# Designing a minibinder for a Burkholderiales DUF721 domain-containing protein

Target sequence: MRPPVRSPAEGPSVPAPLSLDEAMRRSAPLAHLASMLAASRARLDVVRPLLPAPLARAVSAGPVDAESGNWVLLASSPPVAAKLRHWQPRLEAALKEAGLLPAVIRIKVQAG

Starting binder sequence: MKEEDREELKVEMMLLMIREFLKYIEKNPEWRSSDQSEEIKKLKKVIKKLEKAKKYEENYDEEFSRLQRLFERILEAEEKQ

Predicted starting complex, target first:
Amino acid sequence: MRPPVRSPAEGPSVPAPLSLDEAMRRSAPLAHLASMLAASRARLDVVRPLLPAPLARAVSAGPVDAESGNWVLLASSPPVAAKLRHWQPRLEAALKEAGLLPAVIRIKVQAG
Amino acid sequence: MKEEDREELKVEMMLLMIREFLKYIEKNPEWRSSDQSEEIKKLKKVIKKLEKAKKYEENYDEEFSRLQRLFERILEAEEKQ
Repeated sequence: MRPPVRSPAEGPSVPAPLSLDEAMRRSAPLAHLASMLAASRARLDVVRPLLPAPLARAVSAGPVDAESGNWVLLASSPPVAAKLRHWQPRLEAALKEAGLLPAVIRIKVQAG
Repeated sequence: MKEEDREELKVEMMLLMIREFLKYIEKNPEWRSSDQSEEIKKLKKVIKKLEKAKKYEENYDEEFSRLQRLFERILEAEEKQ
């Protein structure tokens, strides 16, 4: 709990709680988690604006597979997944245009 | 290296990452006592599922989406401070 370092120029010896951003710089596993989440967010931010609003609200982001680079896009229901498959070529083209490679989407249905 | 060994390594890495995130939350009690507490409870259940299954499973993809939302809410809240 108490930090070992004291700095006369900084005031009290007890430092403020770390922000999440600072914690990531001190923890390799946490930095890696942040990187995985950011890779997924980057893809979602590209594709979600292309979708009609009702469809955009019915999808959420899954992980980017470390080996294949395939990105999981989760549909709230089987009908939503069917609609997403119709959009899939356009979504993958947008990912490719954005440089988010290999720009392959794996559409899955949430179990609910 | 065998496929089963790669799967187990993937699970172990996810467990390590999620445990480090929970350690962060424990050091910042305001996140534990916030309206995020239900999501944190669900995240602890993810850890138990991963430990039990010892396999990367389809339902983890849904839990990843939950983890992303929680992580981003904390970042956003901290930026507003």

All structures and binding outcomes here come from computed predictions, not measurements.

## Helix 3 and the target's nonpolar patch

Is binding gained or reduced in round 1, with binder edits E62->K and F71->T? Sharply reduced, the prediction says, so the starting design remains the template, the best design so far on which each round builds. Binder F71 rests against target L20, M24, L33, A34 and L37, while the small, polar threonine reaches only L20 and L37. Binder K62 loses glutamate's hydrogen bond to the target's A111 backbone, so either edit could be costly.

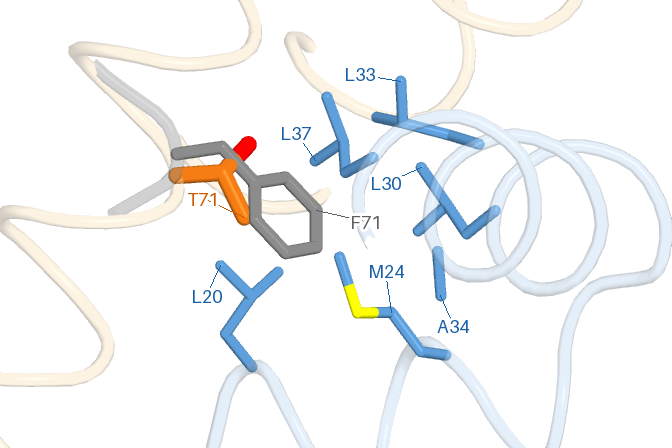
F71->T, with the old side chain gray, the new one orange, and target residues including L20, M24, L33 and L37 blue. Only one of the repeated predictions is pictured each time, with dashes for its possible hydrogen bonds; the discussion ignores those that don't recur across predictions.

Do R69->K and F71->Y make the binder bind better in round 2? No, it is predicted to bind worse. Tyrosine keeps a ring but loses target M24 and L33, perhaps because its hydroxyl suits this nonpolar patch poorly. Binder K69 only grazes target S60, where arginine has no lasting contact.

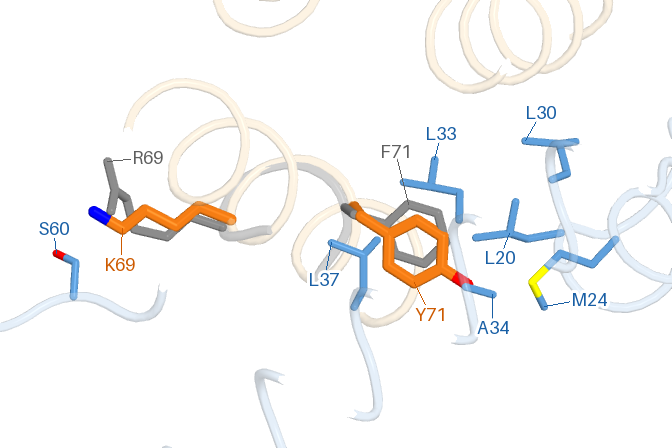
F71->Y and R69->K near target L20, M24, L33, L37 and S60.

How do F21->V, F71->I and E78->N change binding in round 3? They severely erode predicted binding. In the template, both phenylalanines touch target L20 and L33, and binder E78 hydrogen-bonds to the L20 backbone. Smaller side chains plausibly underfill this region, but the variant cannot be placed reliably, so its contacts are unknown.

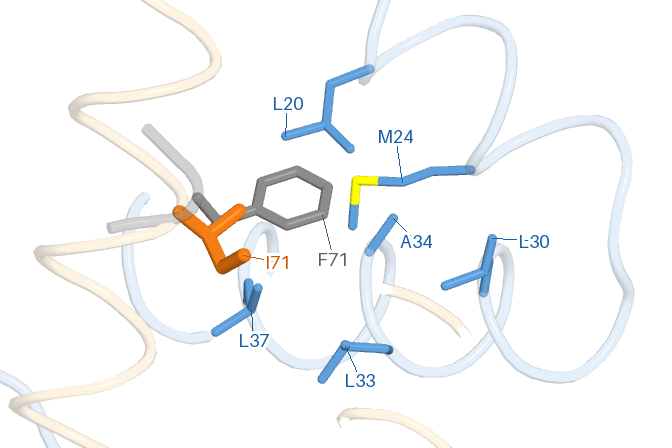
F71->I beside target L20, M24, L33 and L37.

Does round 4 gain or lose binding with E58->D and L75->D? It loses predicted binding. Binder D58 forms a new salt bridge with target K108, but D75 all but gives up leucine's contact with target L20. Placing a charge beside that nonpolar side chain may cost more than the bridge returns.

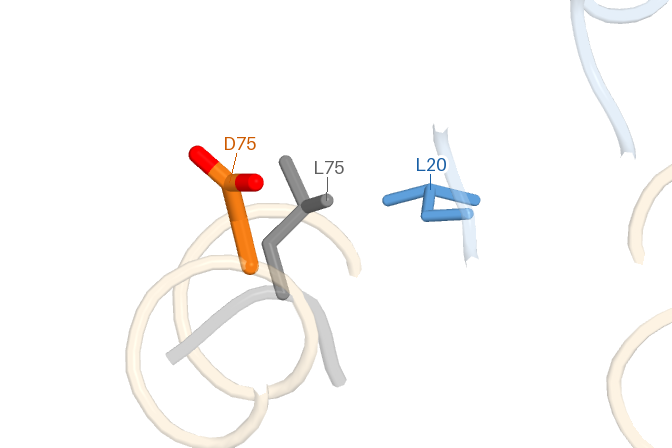
L75->D beside target L20.

Do M17->L and F71->Y improve binding in round 5? No, modelled binding is far worse. Binder L17 keeps target P29, H32 and L33 but loses M36, and tyrosine again misses target M24 and L33. The drop exceeds that of round 2, hinting that leucine adds a cost, though neither round isolates an edit.

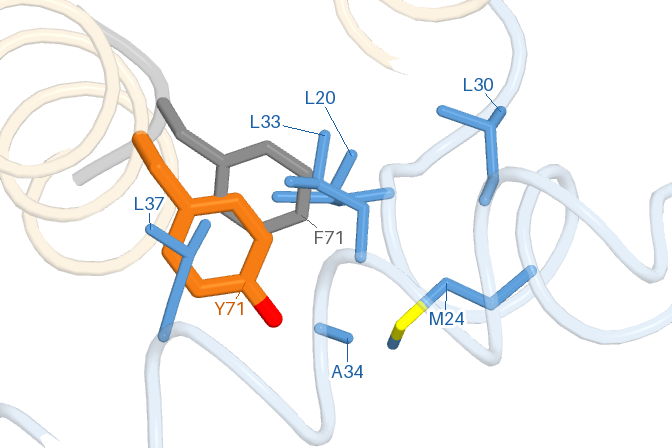
F71->Y among target L20, M24, L33, A34 and L37.

## Charged edges and helix 1

What do A77->V and E79->R do to binding in round 6? They boost predicted binding, and both enter the template. Binder E79 has no stable partner, whereas arginine forms a salt bridge with target D21. Position 77 stays off the target, so the new charge pairing is the likelier explanation, though it is not tested alone.

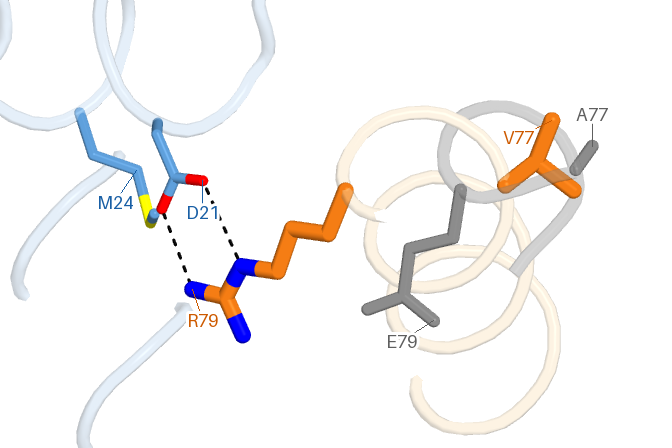
E79->R and A77->V with target D21 and M24.

Is binding gained or reduced with M17->L, Y56->K and E72->D in round 7? Greatly reduced, by prediction. In the template, binder M17 lies along target P29, H32, L33 and M36, binder Y56 skims target P63, and binder E72 pairs with target R41. The shorter aspartate might miss that partner, but no dependable bound structure is available to check.

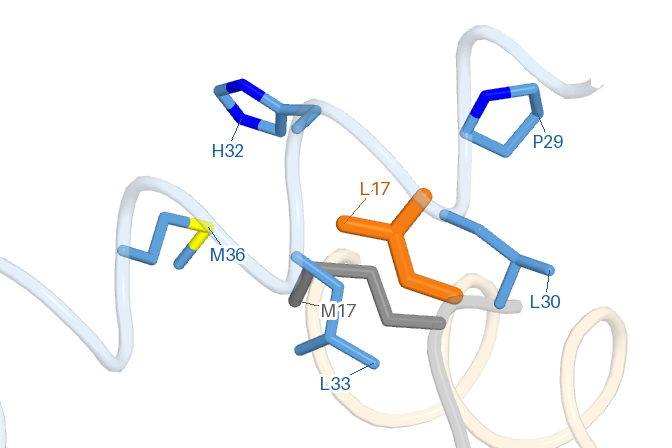
M17->L near target P29, H32, L33 and M36.

Do K10->Q, M17->T and I18->S help in round 8? Yes, predicted binding goes up, and all three join the template. Binder T17 retains methionine's partners, including target M36, while Q10 gives up a salt bridge with target D65 and position 18 remains out of contact. Binder M13 now settles against target H32 and M36, and binder E20 trades a hydrogen bond to target S27 for contact with L30. A smaller residue at 17 may let its neighbors fit more closely, but no single edit can take the credit.

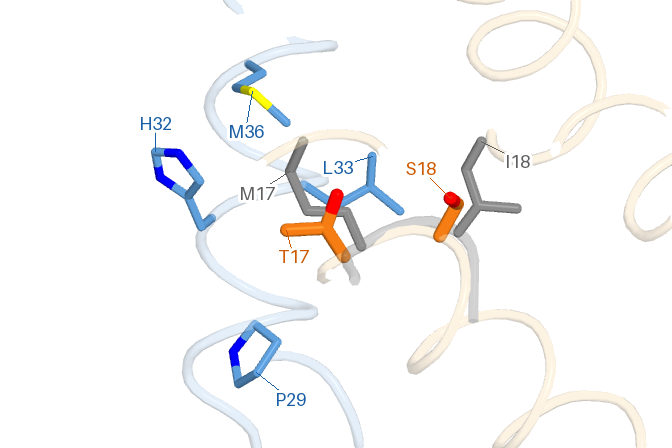
M17->T and I18->S with target P29, H32, L33 and M36.

## Around target L20, L37 and the strands

How does binding respond to Y24->L, F64->V and E78->Y in round 9? It is predicted to fall steeply. Binder Y24 hydrogen-bonds to the backbone of target L18 and L20, and binder E78 to that of L20. Binder F64 nestles among target M36, L37, S40, G62 and P63. Leucine has no hydroxyl and valine is much smaller than a ring, which may explain the fall, though the variant's placement is too uncertain to tell.

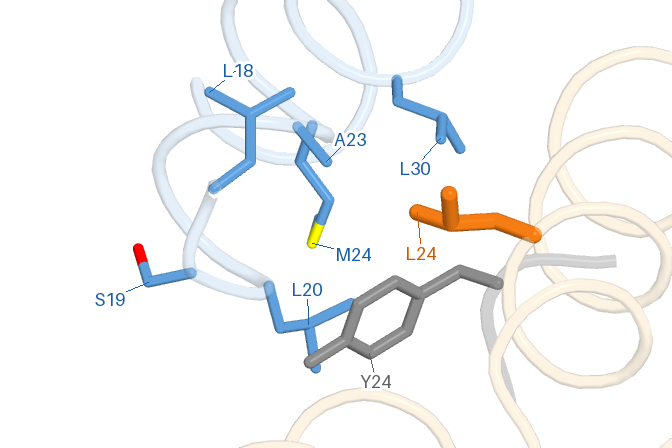
Y24->L near target L18, S19, L20 and A23.

Is binding gained or reduced in round 10, with M13->W and Q68->G? Reduced, in the prediction. Glycine removes the amide that hydrogen-bonds to the target's L37 backbone, and it tends to loosen helices. Binder W13 keeps target H32 but loses M36, so both edits may contribute.

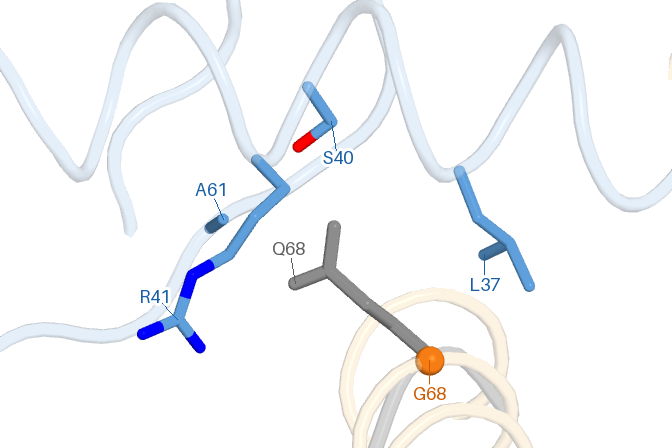
Q68->G beside target L37, S40, R41 and A61.

Do R6->P, R69->N and R79->Q strengthen binding in round 11? No, computed binding is much weaker. The salt bridges from binder R6 to target E67 and from binder R79 to target D21 both vanish, while position 69 stays marginal. Lost charge pairing is a likely cause, and proline may also disturb helix 1.

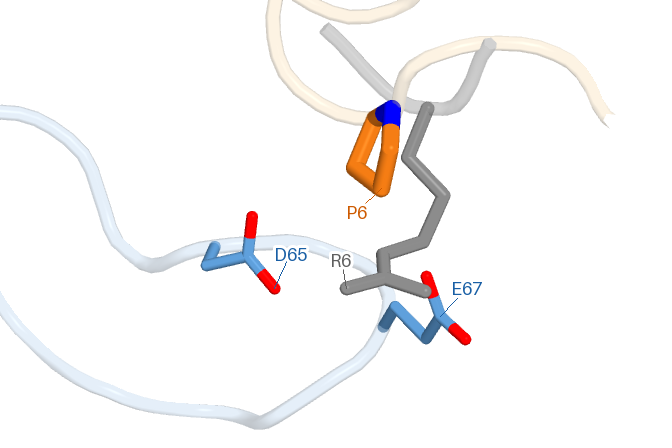
R6->P near target D65 and E67.

How do N59->D, D61->A and L75->R affect binding in round 12? They leave predicted binding about as is, and the template stays. Binder A61 keeps target L74 but loses P63, V72 and the salt bridge to K108, which binder D59 takes over. Binder R75 exchanges target L20 for M24 and a bridge to D21. The gains and losses may roughly cancel.

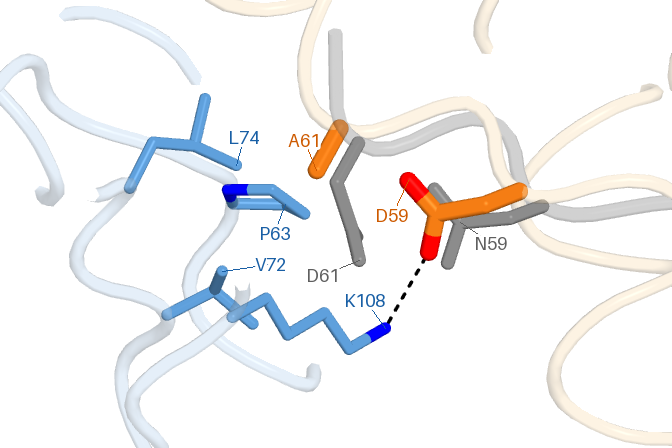
D61->A and N59->D with target P63, V72, L74 and K108.

## The target's L18 to D21 stretch

Does binding rise or fall with N28->V and E78->H in round 13? It is predicted to fall. Binder H78 keeps glutamate's contacts with target S19 and L20, including the backbone hydrogen bond. Binder V28 drops a faint touch on target P17 and L18, and binder F71 loses target L20. These small changes do not clearly explain the result.

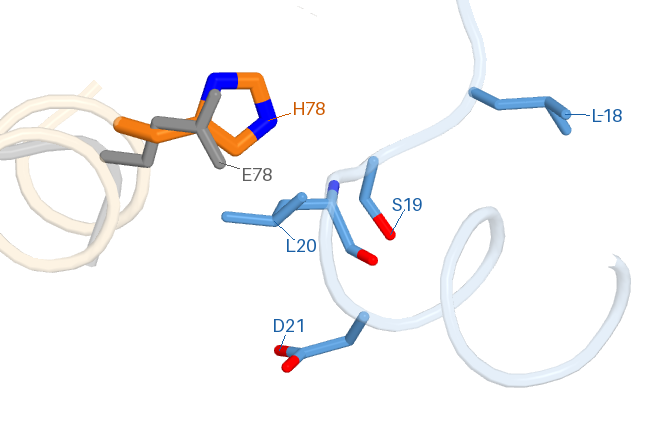
E78->H beside target L18, S19, L20 and D21.

Do Q10->N, Y24->V and E78->Q give better binding in round 14? No, modelled binding is worse. Binder V24 touches only target L30, giving up tyrosine's hydrogen bonds to the L18 and L20 backbone, a plausible cost. Binder Q78 keeps its hydrogen bond but no longer leans on target L20, and position 10 remains peripheral.

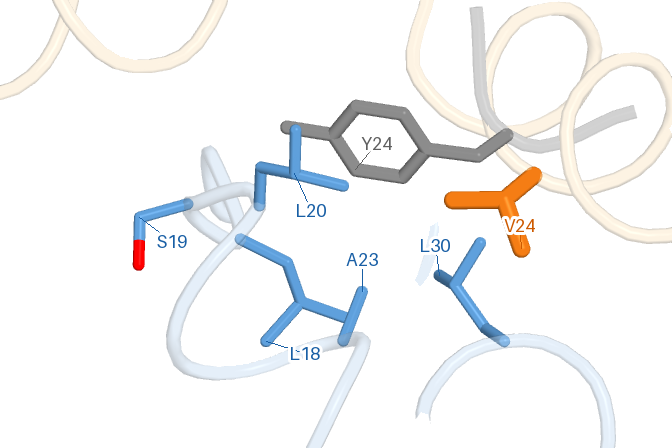
Y24->V near target L18, L20, A23 and L30.

What happens to binding with Q68->D, E78->D and R79->E in round 15? Predicted binding erodes badly. Binder D68 gains a salt bridge with target R41 but loses the hydrogen bond to target L37, and the shorter D78 makes less contact with target L20. Binder E79 forfeits the bridge to target D21, which may now repel the acidic pair.

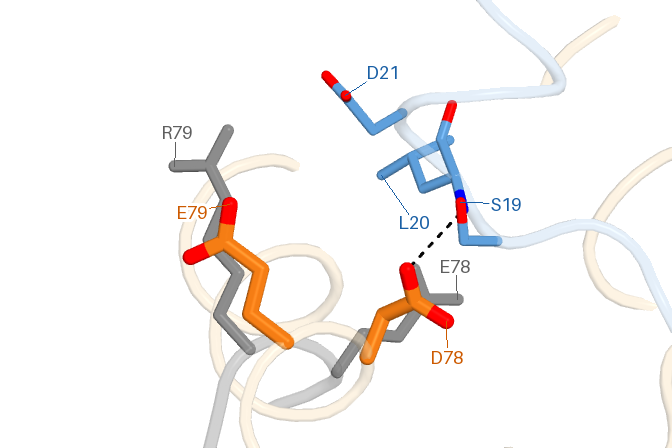
E78->D and R79->E with target S19, L20 and D21.

Is binding gained or reduced with R6->P and Y24->S in round 16? Heavily reduced, by computation. Serine has a hydroxyl but seems too short to deliver it to the target's L18 and L20 backbone, and it merely brushes L18. Proline again removes the salt bridge to target E67, so the blame may be shared.

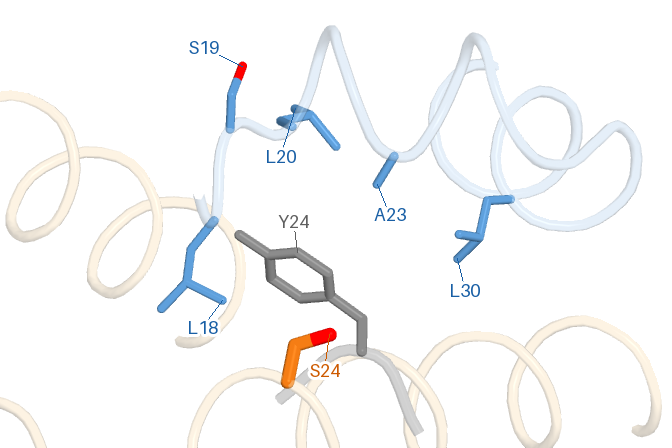
Y24->S near target L18, S19, L20 and A23.

## Backbone contacts at target L37 and L20

Do Q68->L and L75->F improve binding in round 17? No, it is expected to be far worse. Binder L68 still touches target L37 but cannot hydrogen-bond through its side chain, while F75 meets target L20 as leucine does. Binder M13 and T17 both lose target M36, suggesting that the fit suffers beyond the missing bond.

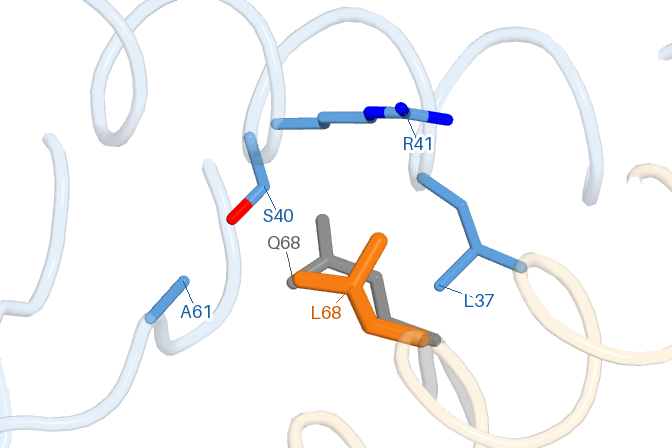
Q68->L beside target L37, S40, R41 and A61.

How do Q10->L, F64->L and Q68->H change binding in round 18? They greatly weaken predicted binding. The binder shifts on the target, L64 holds none of phenylalanine's contacts, and L10 has no lasting partner. Binder H68 hydrogen-bonds to target S40 and the G62 backbone, apparently too little to offset the lost ring and a broken bridge between binder R6 and target E67.

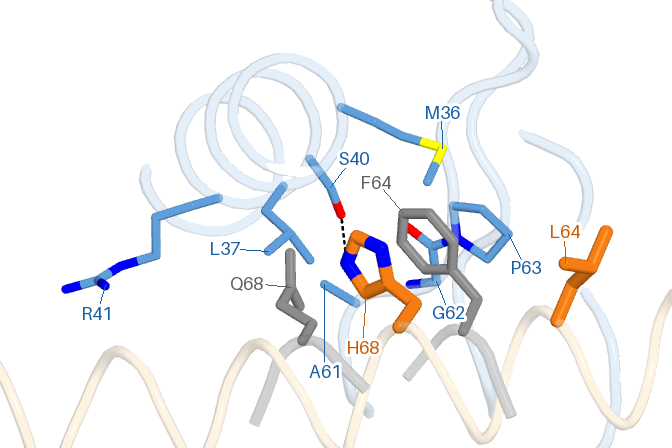
Q68->H and F64->L among target M36, L37, S40, G62 and P63.

Does round 19 gain or lose binding with Y24->F, E62->L and R66->I? It loses a great deal, in the prediction. Binder F24 still touches target L20 and A23 but lacks tyrosine's hydrogen bonds to the target backbone. Binder L62 keeps target Q110 and position 66 stays clear, which points to the missing hydroxyl without proving it responsible.

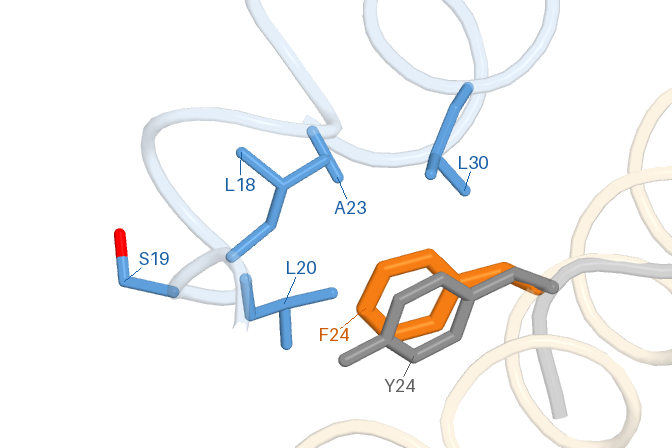
Y24->F near target L18, L20, A23 and L30.

## The whole interface

The best design is the round 8 template, which carries K10->Q, M17->T, I18->S, A77->V and E79->R and is predicted to bind better than the start.

Final binder sequence: MKEEDREELQVEMMLLTSREFLKYIEKNPEWRSSDQSEEIKKLKKVIKKLEKAKKYEENYDEEFSRLQRLFERILEVERKQ

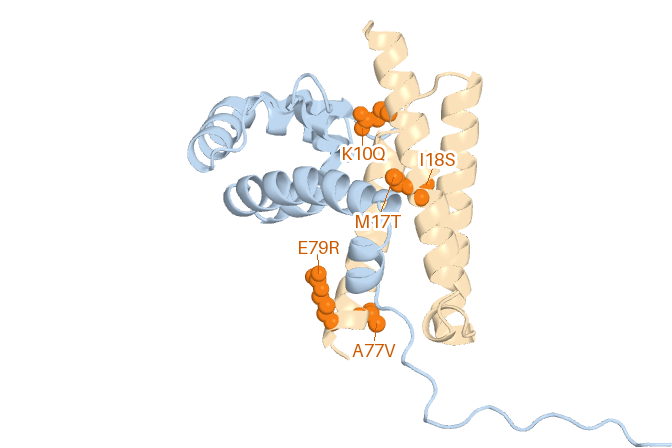
The final complex, with the target pale blue, the binder pale orange, and side chains that differ from the start as orange spheres.

The predictions favor a nonpolar center, with binder F71 on the target's L20, M24, L33 and L37 patch and binder F64 between target M36 and P63. On helix 1, they favor M13 and a compact T17 against target H32 and M36.

Around that center, they favor side chains that hydrogen-bond to the target backbone: binder Y24 and E78 near target L20, and binder Q68 at target L37. They also favor complementary charges, with binder R6, D61, E72 and R79 facing target E67, K108, R41 and D21, respectively.

Because the edits come in groups, these preferences are inferences. The predictions argue against shrinking the central rings, adding a hydroxyl at binder position 71, removing the hydrogen-bonding groups at 24 or 68, putting proline at 6, or placing acids at 75 or 79 near target L20 and D21.